Scientist: A tryptophan stands out on one loop of this site, with a cluster of phenylalanines nearby. The target is a PEP-CTERM protein-sorting domain-containing protein from Maritimibacter sp. 55A14.

Its sequence is: MAAGLGGGAANAATYPTFVLDTDASSISTNITGSICLSCSITGNFASGAQNFSWTPTSPTDSIFVNDFFVWDVSGFGGATFDVQVDLAFSDPDAASTSGSGSGFFKTFFGKFSGGGLWWTSTPSVTFAQGSVLDVVFEGPSVLGWGNSVETGATFTGAPISPVPLPSAGLLLLGALGGVGFAARRKRRAA

The starting minibinder, with three helices and 63 residues, is: NKEELIEAAERILREMFKEFQEDLARLAAIEGGEEYAELLREIKENPGEFERELEEFKKKARQ

This is the structural model for those sequences.
């Protein structure tokens, strides 16, 4: 914020705004095993993702969006699944990244009886103008009860850098924040 | 054979349902667990619903 004295506030490009384009983004699931009558799981972007527009306010800023995904299940029994998420951003410029994971769920009486979701990658996107956004999806998590449950995502972004840092350095910051944050935010759906 | 596989699946489904009820009971005991307690009550109040779904599973598996 030292550069924010206000002398050039109208024209200062101090911090990028990151905007997710959910229409260009996707979530896919694939059942990998089941003992189930007609099991399925569908992921959609929840309201936090649909409205995601975020401007960092400091050099190491991050934001947690607790309503990023919504998961719906059906069937009678249990299943394991893989998940793939492709995130497309429209701002500060067009860029995309992807993440993957796996999980399980159980359902009885048309109700979600629980589950888990483990992400095996931490997406990172480098924008053409030089900023980097790291994404850590919430997990491991128990998916809850009822017909649907929401899970979150943490975004860590650097302001525009005059000289882009190596992606490995920014990815490390995202990975450390994600691993530490996820470990401390235990979703003891127990 | 086919009937042995169906019987094994039935045993697994019964165990999963037992675990589900145990999980609900643990969650119902934690602060804010009212919704889990409500679901567990619904299960106990409808003792035949699992058996009906299980018979539908077995019927489809025999096709």
């Amino acid at each position: 914020m030292a550069a924010g004295l206000g002398g050039g506030a109208a024209n200062a490009a101090t911090y990028p705004t990151f905007v997710l384009d959910t229409d260009a983004s996707s979530i896919s699931t694939n059942i990998t095993g089941s003992i189930c009558l007609s099991c399925s799981i569908t992921g959609n972007f929840a309201s936090g993702a649909q409205n995601f527009s975020w401007t960092p306010t400091s050099p190491t800023d991050s934001i947690f969006v607790n309503d990023f995904f919504v998961w719906d299940v059906s069937g009678f029994g249990g299943a394991t699944f893989d998940v793939q998420v492709d995130l497309a951003f429209s701002d500060p410029d067009a860029a995309s990244t992807s993440g993957s994971g796996s999980g399980f769920f159980k359902t009885f009486f048309g109700k979600f009886s629980g589950g888990g979701l483990w992400w095996t990658s931490t997406p990172s996107v480098t924008f053409a103008q030089g900023s980097v956004l790291d994404v850590v999806f919430e997990g491991p998590s128990v998916l809850g009860w009822g017909n649907s449950v929401e899970t979150g995502a943490t975004f860590t972004g650097a302001p525009i850098s005059p000289v882009p840092l190596p992606s490995a350095g920014l990815l490390l910051l995202g990975a450390l924040g994600g691993v530490g944050f996820a470990a401390r935010r235990k979703r003891r759906a127990a | 054979n086919k009937e042995e596989l169906i019987e094994a699946a039935e045993r697994i489904l019964r165990e999963m349902f037992k675990e589900f009820q145990e999980d609900l009971a643990r969650l119902a005991a934690i602060e804010g667990g009212e919704e889990y307690a409500e679901l567990l009550r619904e299960i106990k109040e409808n003792p035949g619903e699992f058996e009906r779904e299980l018979e539908e599973f077995k019927k489809k598996a025999r096709q």

How do they meet?

Colleague: Every structure and binding effect here is computed, and none is measured. The binder's first helix lies against the target's I35, K106 and F108, its second against F109, K111 and W145, and its third mainly against C36, L37 and F76. Each candidate is compared with the incumbent, the best design so far.

Scientist: What happens with L13→A and E49→V in the binder?

Colleague: A large predicted loss. In the starting design, L13 rests on the target's I35 and E49 on its F109, but the candidate has no reliable placement. Both swaps shorten a contacting side chain, so either could be responsible.

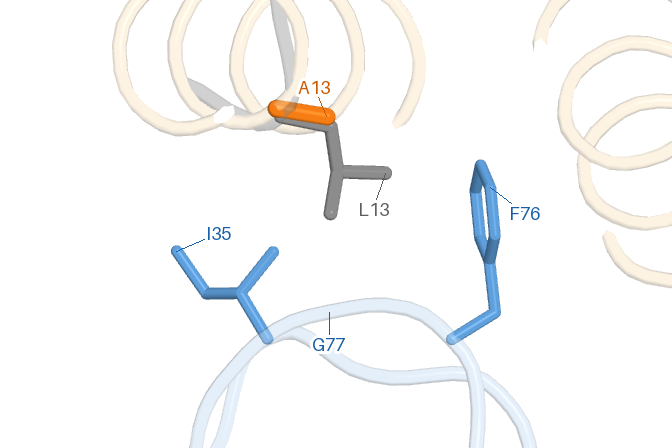
L13→A, overlaid on the earlier pose near target I35, F76 and G77, with the old side chain gray, the new one orange and target residues blue. The close-ups each come from a single predicted structure, whose polar contacts are dashed; the description keeps to bonds found in a majority of the models.

Scientist: And E56→D with F57→K, on the third helix?

Colleague: That ranks far worse, and its position on the target is uncertain. E56 normally meets the target's L37, and F57 its C36. Putting a charge where a ring covers nonpolar surface is plausibly costly, though the shorter acid may contribute.

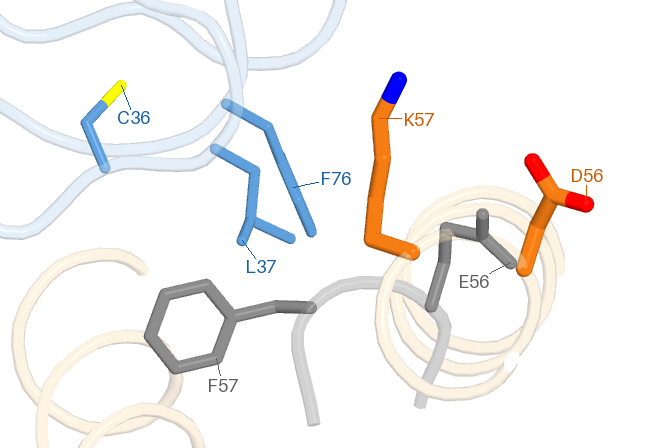
F57→K and E56→D beside target C36, L37 and F76.

Scientist: What about L27→H and E42→Y?

Colleague: The pair ranks better and becomes the incumbent. L27 only grazes the target's R188 and A189, and H27 makes no lasting contact. Position 42 goes from brushing the target's K111 to lying against its F109. That aromatic pairing is the likelier explanation, although neither swap is tested alone.

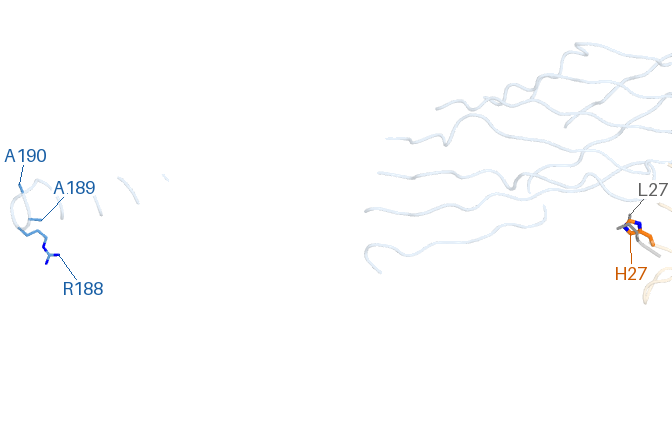
L27→H with target R188, A189 and A190.

Scientist: Suppose F50→W and E53→W go onto that design.

Colleague: They are predicted to be very harmful. F50 sits against the target's F76 and F108, and E53 also touches F76. No dependable pose emerges with the tryptophans, perhaps because they crowd this patch.

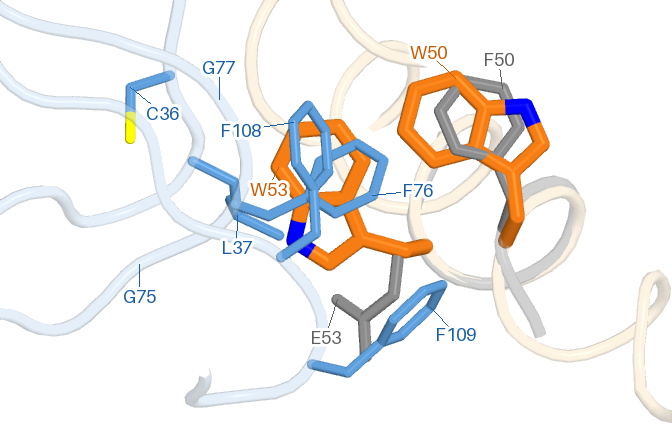
E53→W and F50→W, overlaid on the earlier pose near target F76, F108 and F109.

Scientist: How do L13→I and E53→F fare?

Colleague: Far worse in the ranking, with no trustworthy pose. The incumbent has L13 on the target's I35 and E53 on its F76. Isoleucine branches closer to the backbone than leucine, and phenylalanine is bulkier than glutamate, so either might spoil the fit.

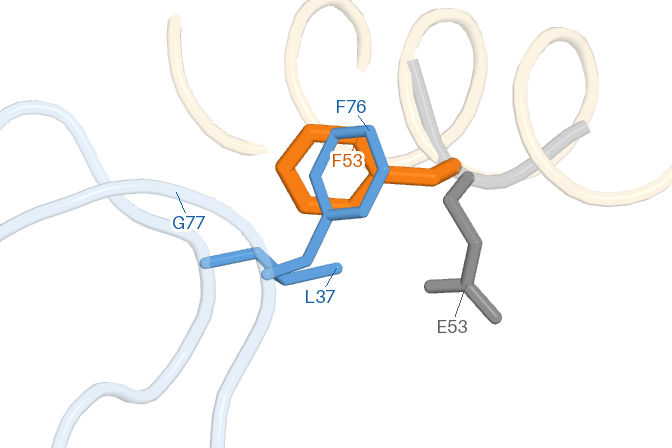
E53→F, overlaid on the earlier pose beside target L37, F76 and G77.

Scientist: Take L24→Y with Y36→R.

Colleague: A predicted gain, and both are carried forward. The old residues both lean on the target's W145, whereas Y24 just skims F112, S113 and W145, and R36 has no stable contact. Elsewhere, binder L39 picks up the target's F109 and Y42 its K111, while binder D23 loses a salt bridge to K106. These mixed changes don't clearly explain the gain.

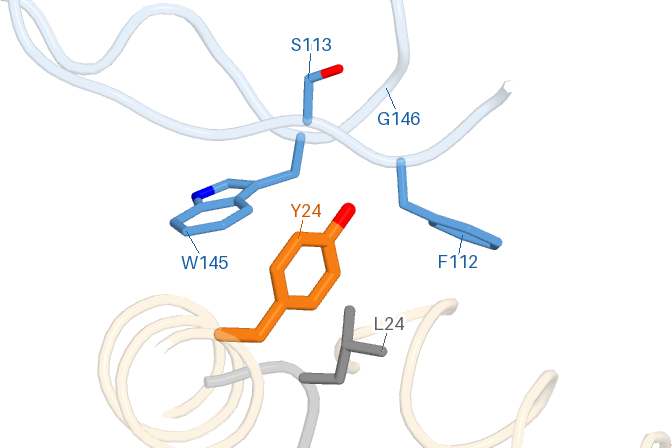
L24→Y beside target F112, S113, W145 and G146.

Scientist: What comes of I12→W and E49→W?

Colleague: They are computed to be strongly unfavorable. I12 contacts the target's I35 and E49 its F109, and the candidate cannot be placed with confidence. Excess bulk at either position is a possible cause.

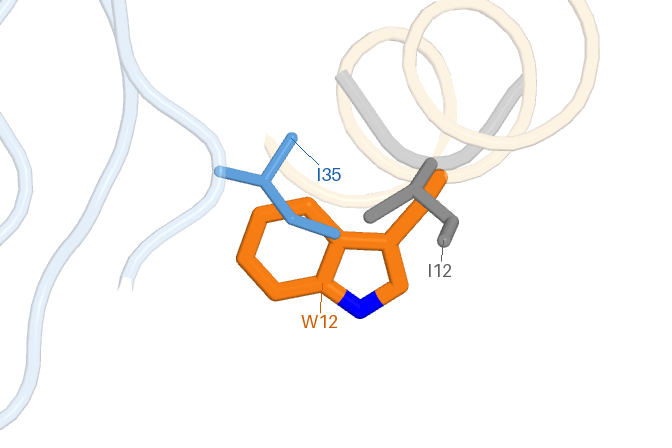
I12→W, overlaid on the earlier pose next to target I35.

Scientist: And Y24→I together with Y42→L?

Colleague: The predicted loss is large. I24 settles against the target's W145, which Y24 only skims, but L42 gives up the tyrosine's contacts with F109, K111 and F112. Other contacts shift too, with binder F20 leaving the target's K106 and F112. I suspect leucine lacks the reach and flat face needed at 42.

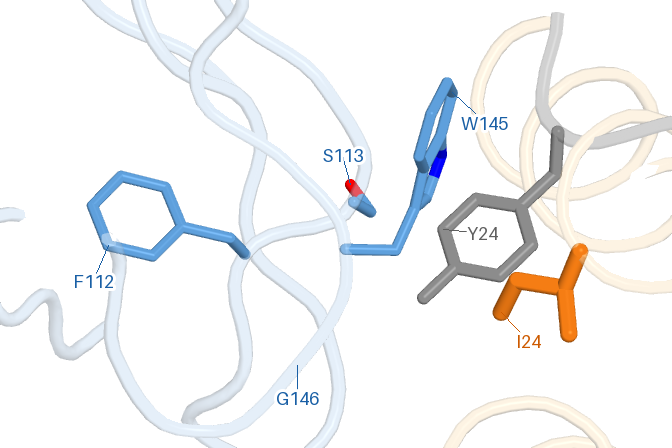
Y24→I with target F112, S113, W145 and G146.

Scientist: How about M16→D and L39→T?

Colleague: Together they are predicted to be helpful, giving a new incumbent. D16 drops methionine's contacts with the target's G77 and G78, keeps K106 and F108, and forms a salt bridge with K106. T39 trades the target's F109 and F112 for K111. Binder F20 now reaches F109, and Y24 hydrogen-bonds to the backbone of target F112. Pairing an acid with the lysine makes chemical sense, but the credit belongs to the two swaps jointly.

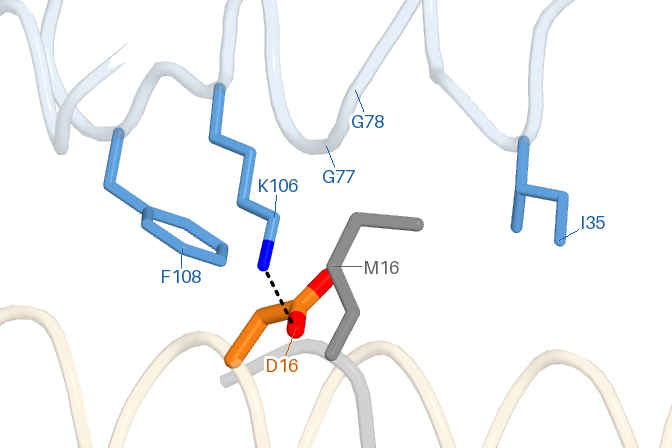
M16→D near target G77, G78, K106 and F108.

Scientist: What do A9→W and F57→M do?

Colleague: They rank worse. W9 presses on the target's I35, which alanine scarcely reaches, and M57 keeps phenylalanine's contacts with I35, C36 and L37. However, binder I12 and L13 lose I35, and K60 loses L37. The tryptophan may be displacing its neighbors.

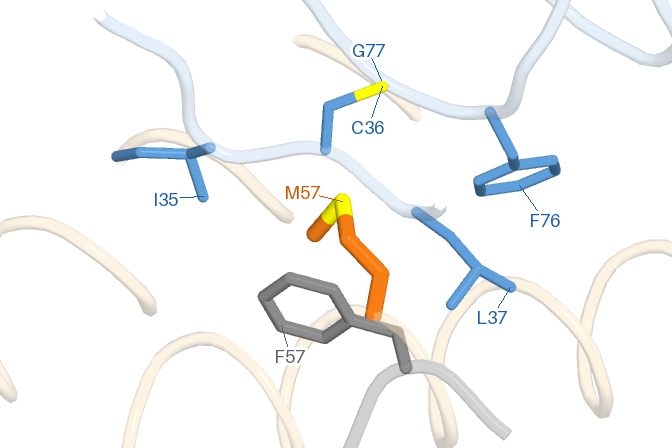
F57→M beside target I35, C36, L37 and F76.

Scientist: And A9→I by itself?

Colleague: That is computed to be very unfavorable. Alanine's faint contact with the target's I35 gives way to a design with no reliable pose. This swap is isolated, and with the tryptophan result it suggests that position 9 needs to stay small.

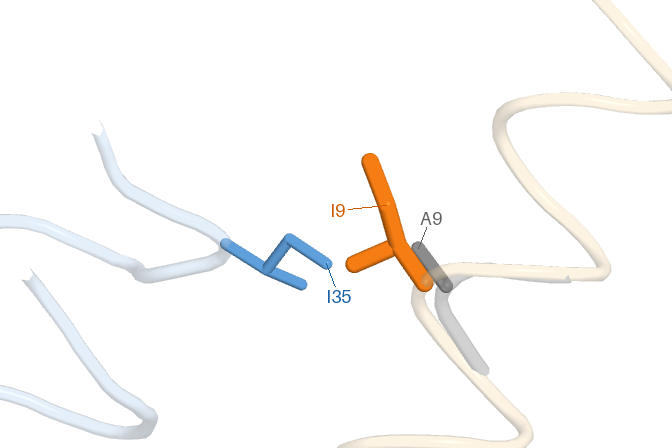
A9→I, overlaid on the earlier pose next to target I35.

Scientist: Consider T39→Q with Y42→L.

Colleague: It ranks far worse. Q39 touches the target's K111 as threonine does, but L42 lets go of F109. Binder D23 also loses the target's W145, and E35 loses its contact with G146 and its backbone hydrogen bond to N147. Both candidates with L42 do badly, which points toward the tyrosine without isolating it.

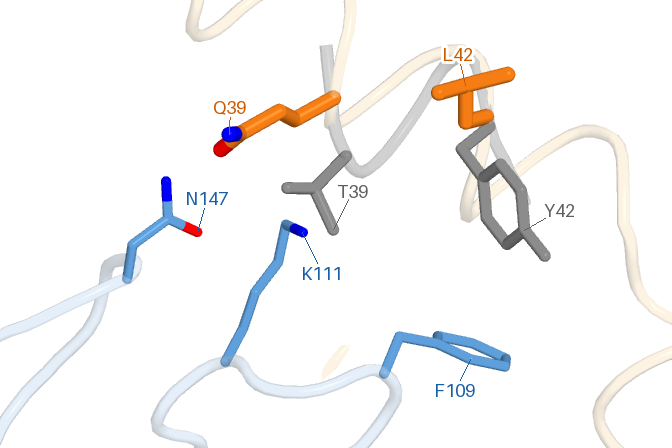
T39→Q and Y42→L near target F109, K111 and N147.

Scientist: What about T39→E and F57→R?

Colleague: A large predicted loss, with no convincing placement. T39 lies on the target's K111, and F57 covers I35, C36 and L37. Glutamate might seem suited to the lysine, but arginine, like lysine earlier, puts a charge on a nonpolar patch. That may be the greater problem.

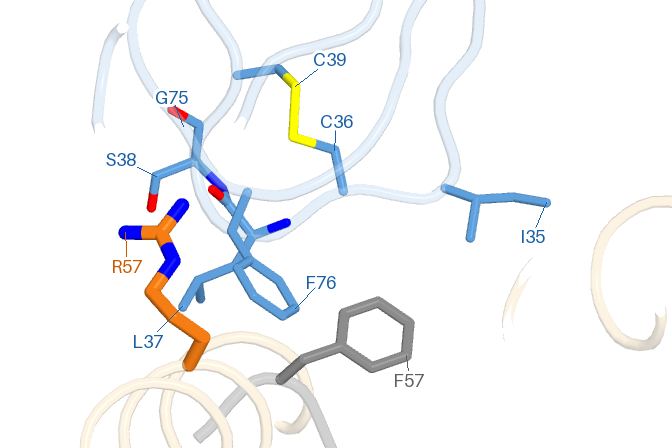
F57→R, overlaid on the earlier pose near target I35, C36, L37 and F76.

Scientist: How does E53→Q with E56→Y compare?

Colleague: It is predicted to be harmless, ranking about level, so the incumbent stays. Q53 still meets the target's F76 and Y56 its L37, though binder K60 slips off L37. Glutamine is close to glutamate in size, so shape may matter more than charge at 53.

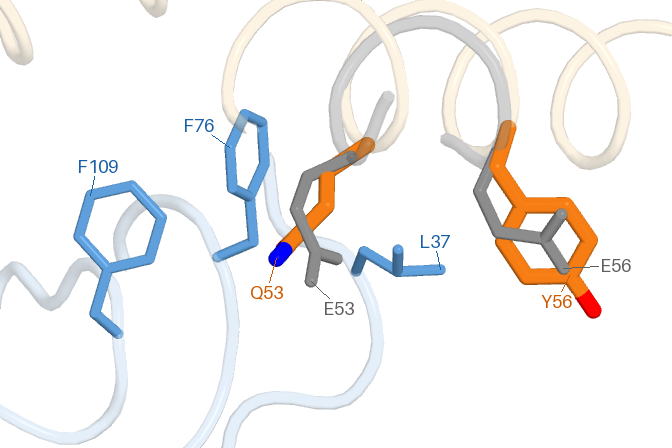
E53→Q and E56→Y beside target L37, F76 and F109.

Scientist: And E19→N with E56→D?

Colleague: That combination is computed to be unfavorable. N19 loses glutamate's salt bridge to the target's K106, and D56 hardly reaches L37. Both side chains are shorter and one loses its charge, so each could account for some of the decline.

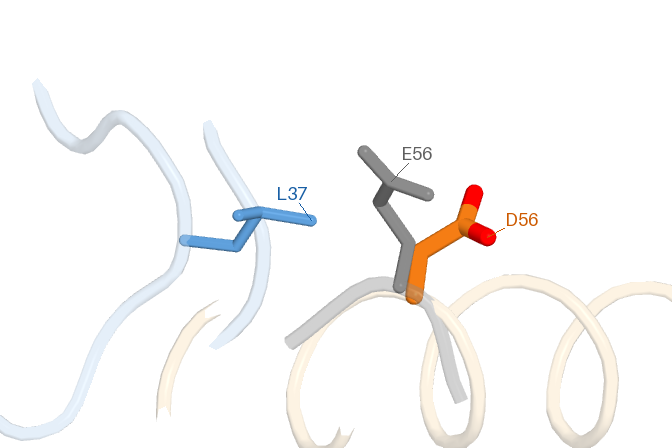
E56→D next to target L37.

Scientist: What is the outcome for R36→L and E53→F?

Colleague: They are predicted to be very harmful, leaving the pose unresolved. In the incumbent, R36 now hydrogen-bonds to the backbone of target W145, which a leucine side chain cannot do, and E53 lies against F76. Every candidate with a ring at 53 has fared badly, though always alongside another swap.

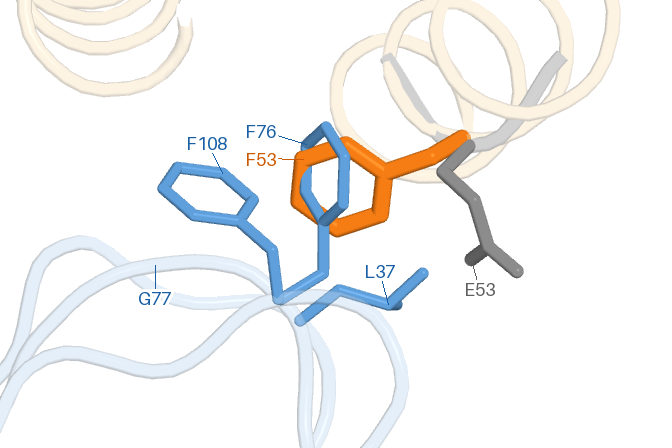
E53→F, overlaid on the earlier pose near target L37, F76, G77 and F108.

Scientist: What about E35→D alone?

Colleague: A predicted gain, and it joins the incumbent. Like glutamate, D35 contacts the target's G146 and N147 and hydrogen-bonds to N147, including its backbone. Farther away, binder F57 gains the target's F76. The unchanged local contacts don't explain the benefit, although a shorter acid might hold those bonds with less flexibility to lose.

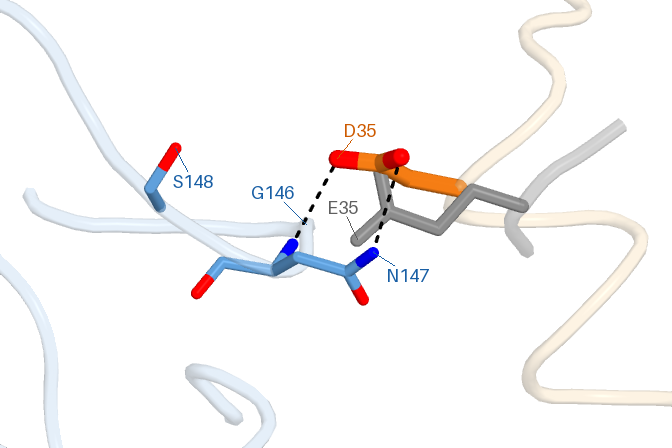
E35→D beside target G146, N147 and S148.

Scientist: And H27→D with F50→I?

Colleague: That ranks far worse and yields no dependable pose. By now H27 rests on the target's W145, while F50 spans F76 and F108. Each swap removes a ring from an aromatic partner, and either loss could matter.

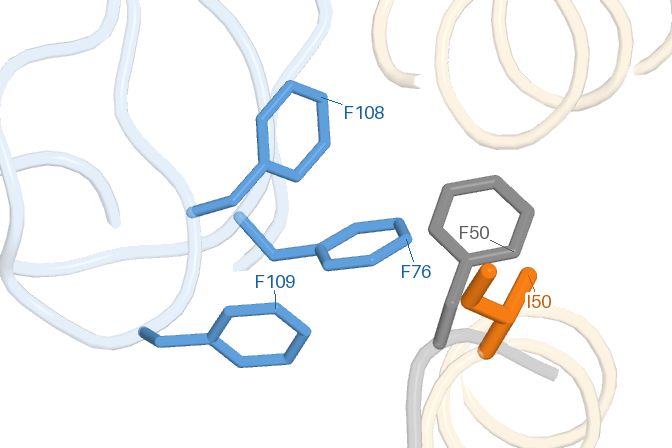
F50→I, overlaid on the earlier pose near target F76, F108 and F109.

Scientist: Which design comes out best overall?

Colleague: The one carrying M16→D, L24→Y, L27→H, E35→D, Y36→R, L39→T and E42→Y. It ranks far better than the start, and its interface is predicted with confidence.

Its sequence is: NKEELIEAAERILREDFKEFQEDYARHAAIEGGEDRAETLRYIKENPGEFERELEEFKKKARQ

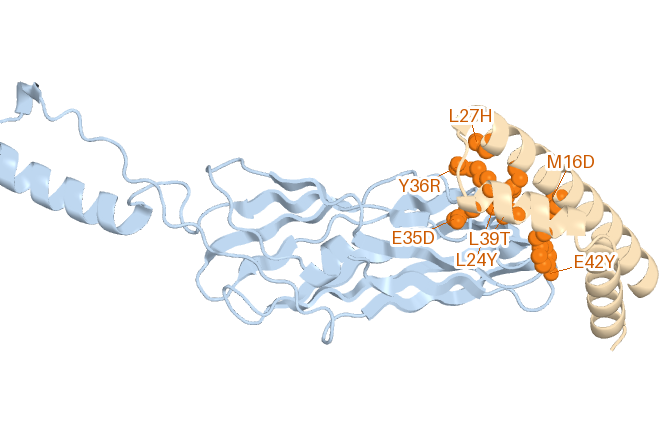
The final complex, with the target pale blue, the binder pale orange and side chains that differ from the start as orange spheres.

Scientist: So what does this target want from a binder?

Colleague: The predictions favor close-fitting nonpolar side chains over its hydrophobic surface. Binder F17, F20, Y42, I43 and F50 cover the target's F108 and F109, while I12, L13, L54 and F57 cover the patch formed by I35, C36, L37 and F76. Position 9 does best small, and positions 53 and 56 seem to need about glutamate's reach.

Around that core, they favor specific polar partners. Acids at binder 16 and 19 pair with the target's K106, and T39 meets K111. At the target's W145 loop, binder Y24 and H27 supply rings, R36 bonds to the backbone, and a short acid at 35 bonds to N147.

The predictions count against extra bulk at binder 9, 12 and 53, positive charge at 57, leucine at 42, and replacing L13, E49 or F50 with the residues tried. Only the preferences at 9 and 35 rest on single swaps, and the others are inferred from pairs or modelled contacts.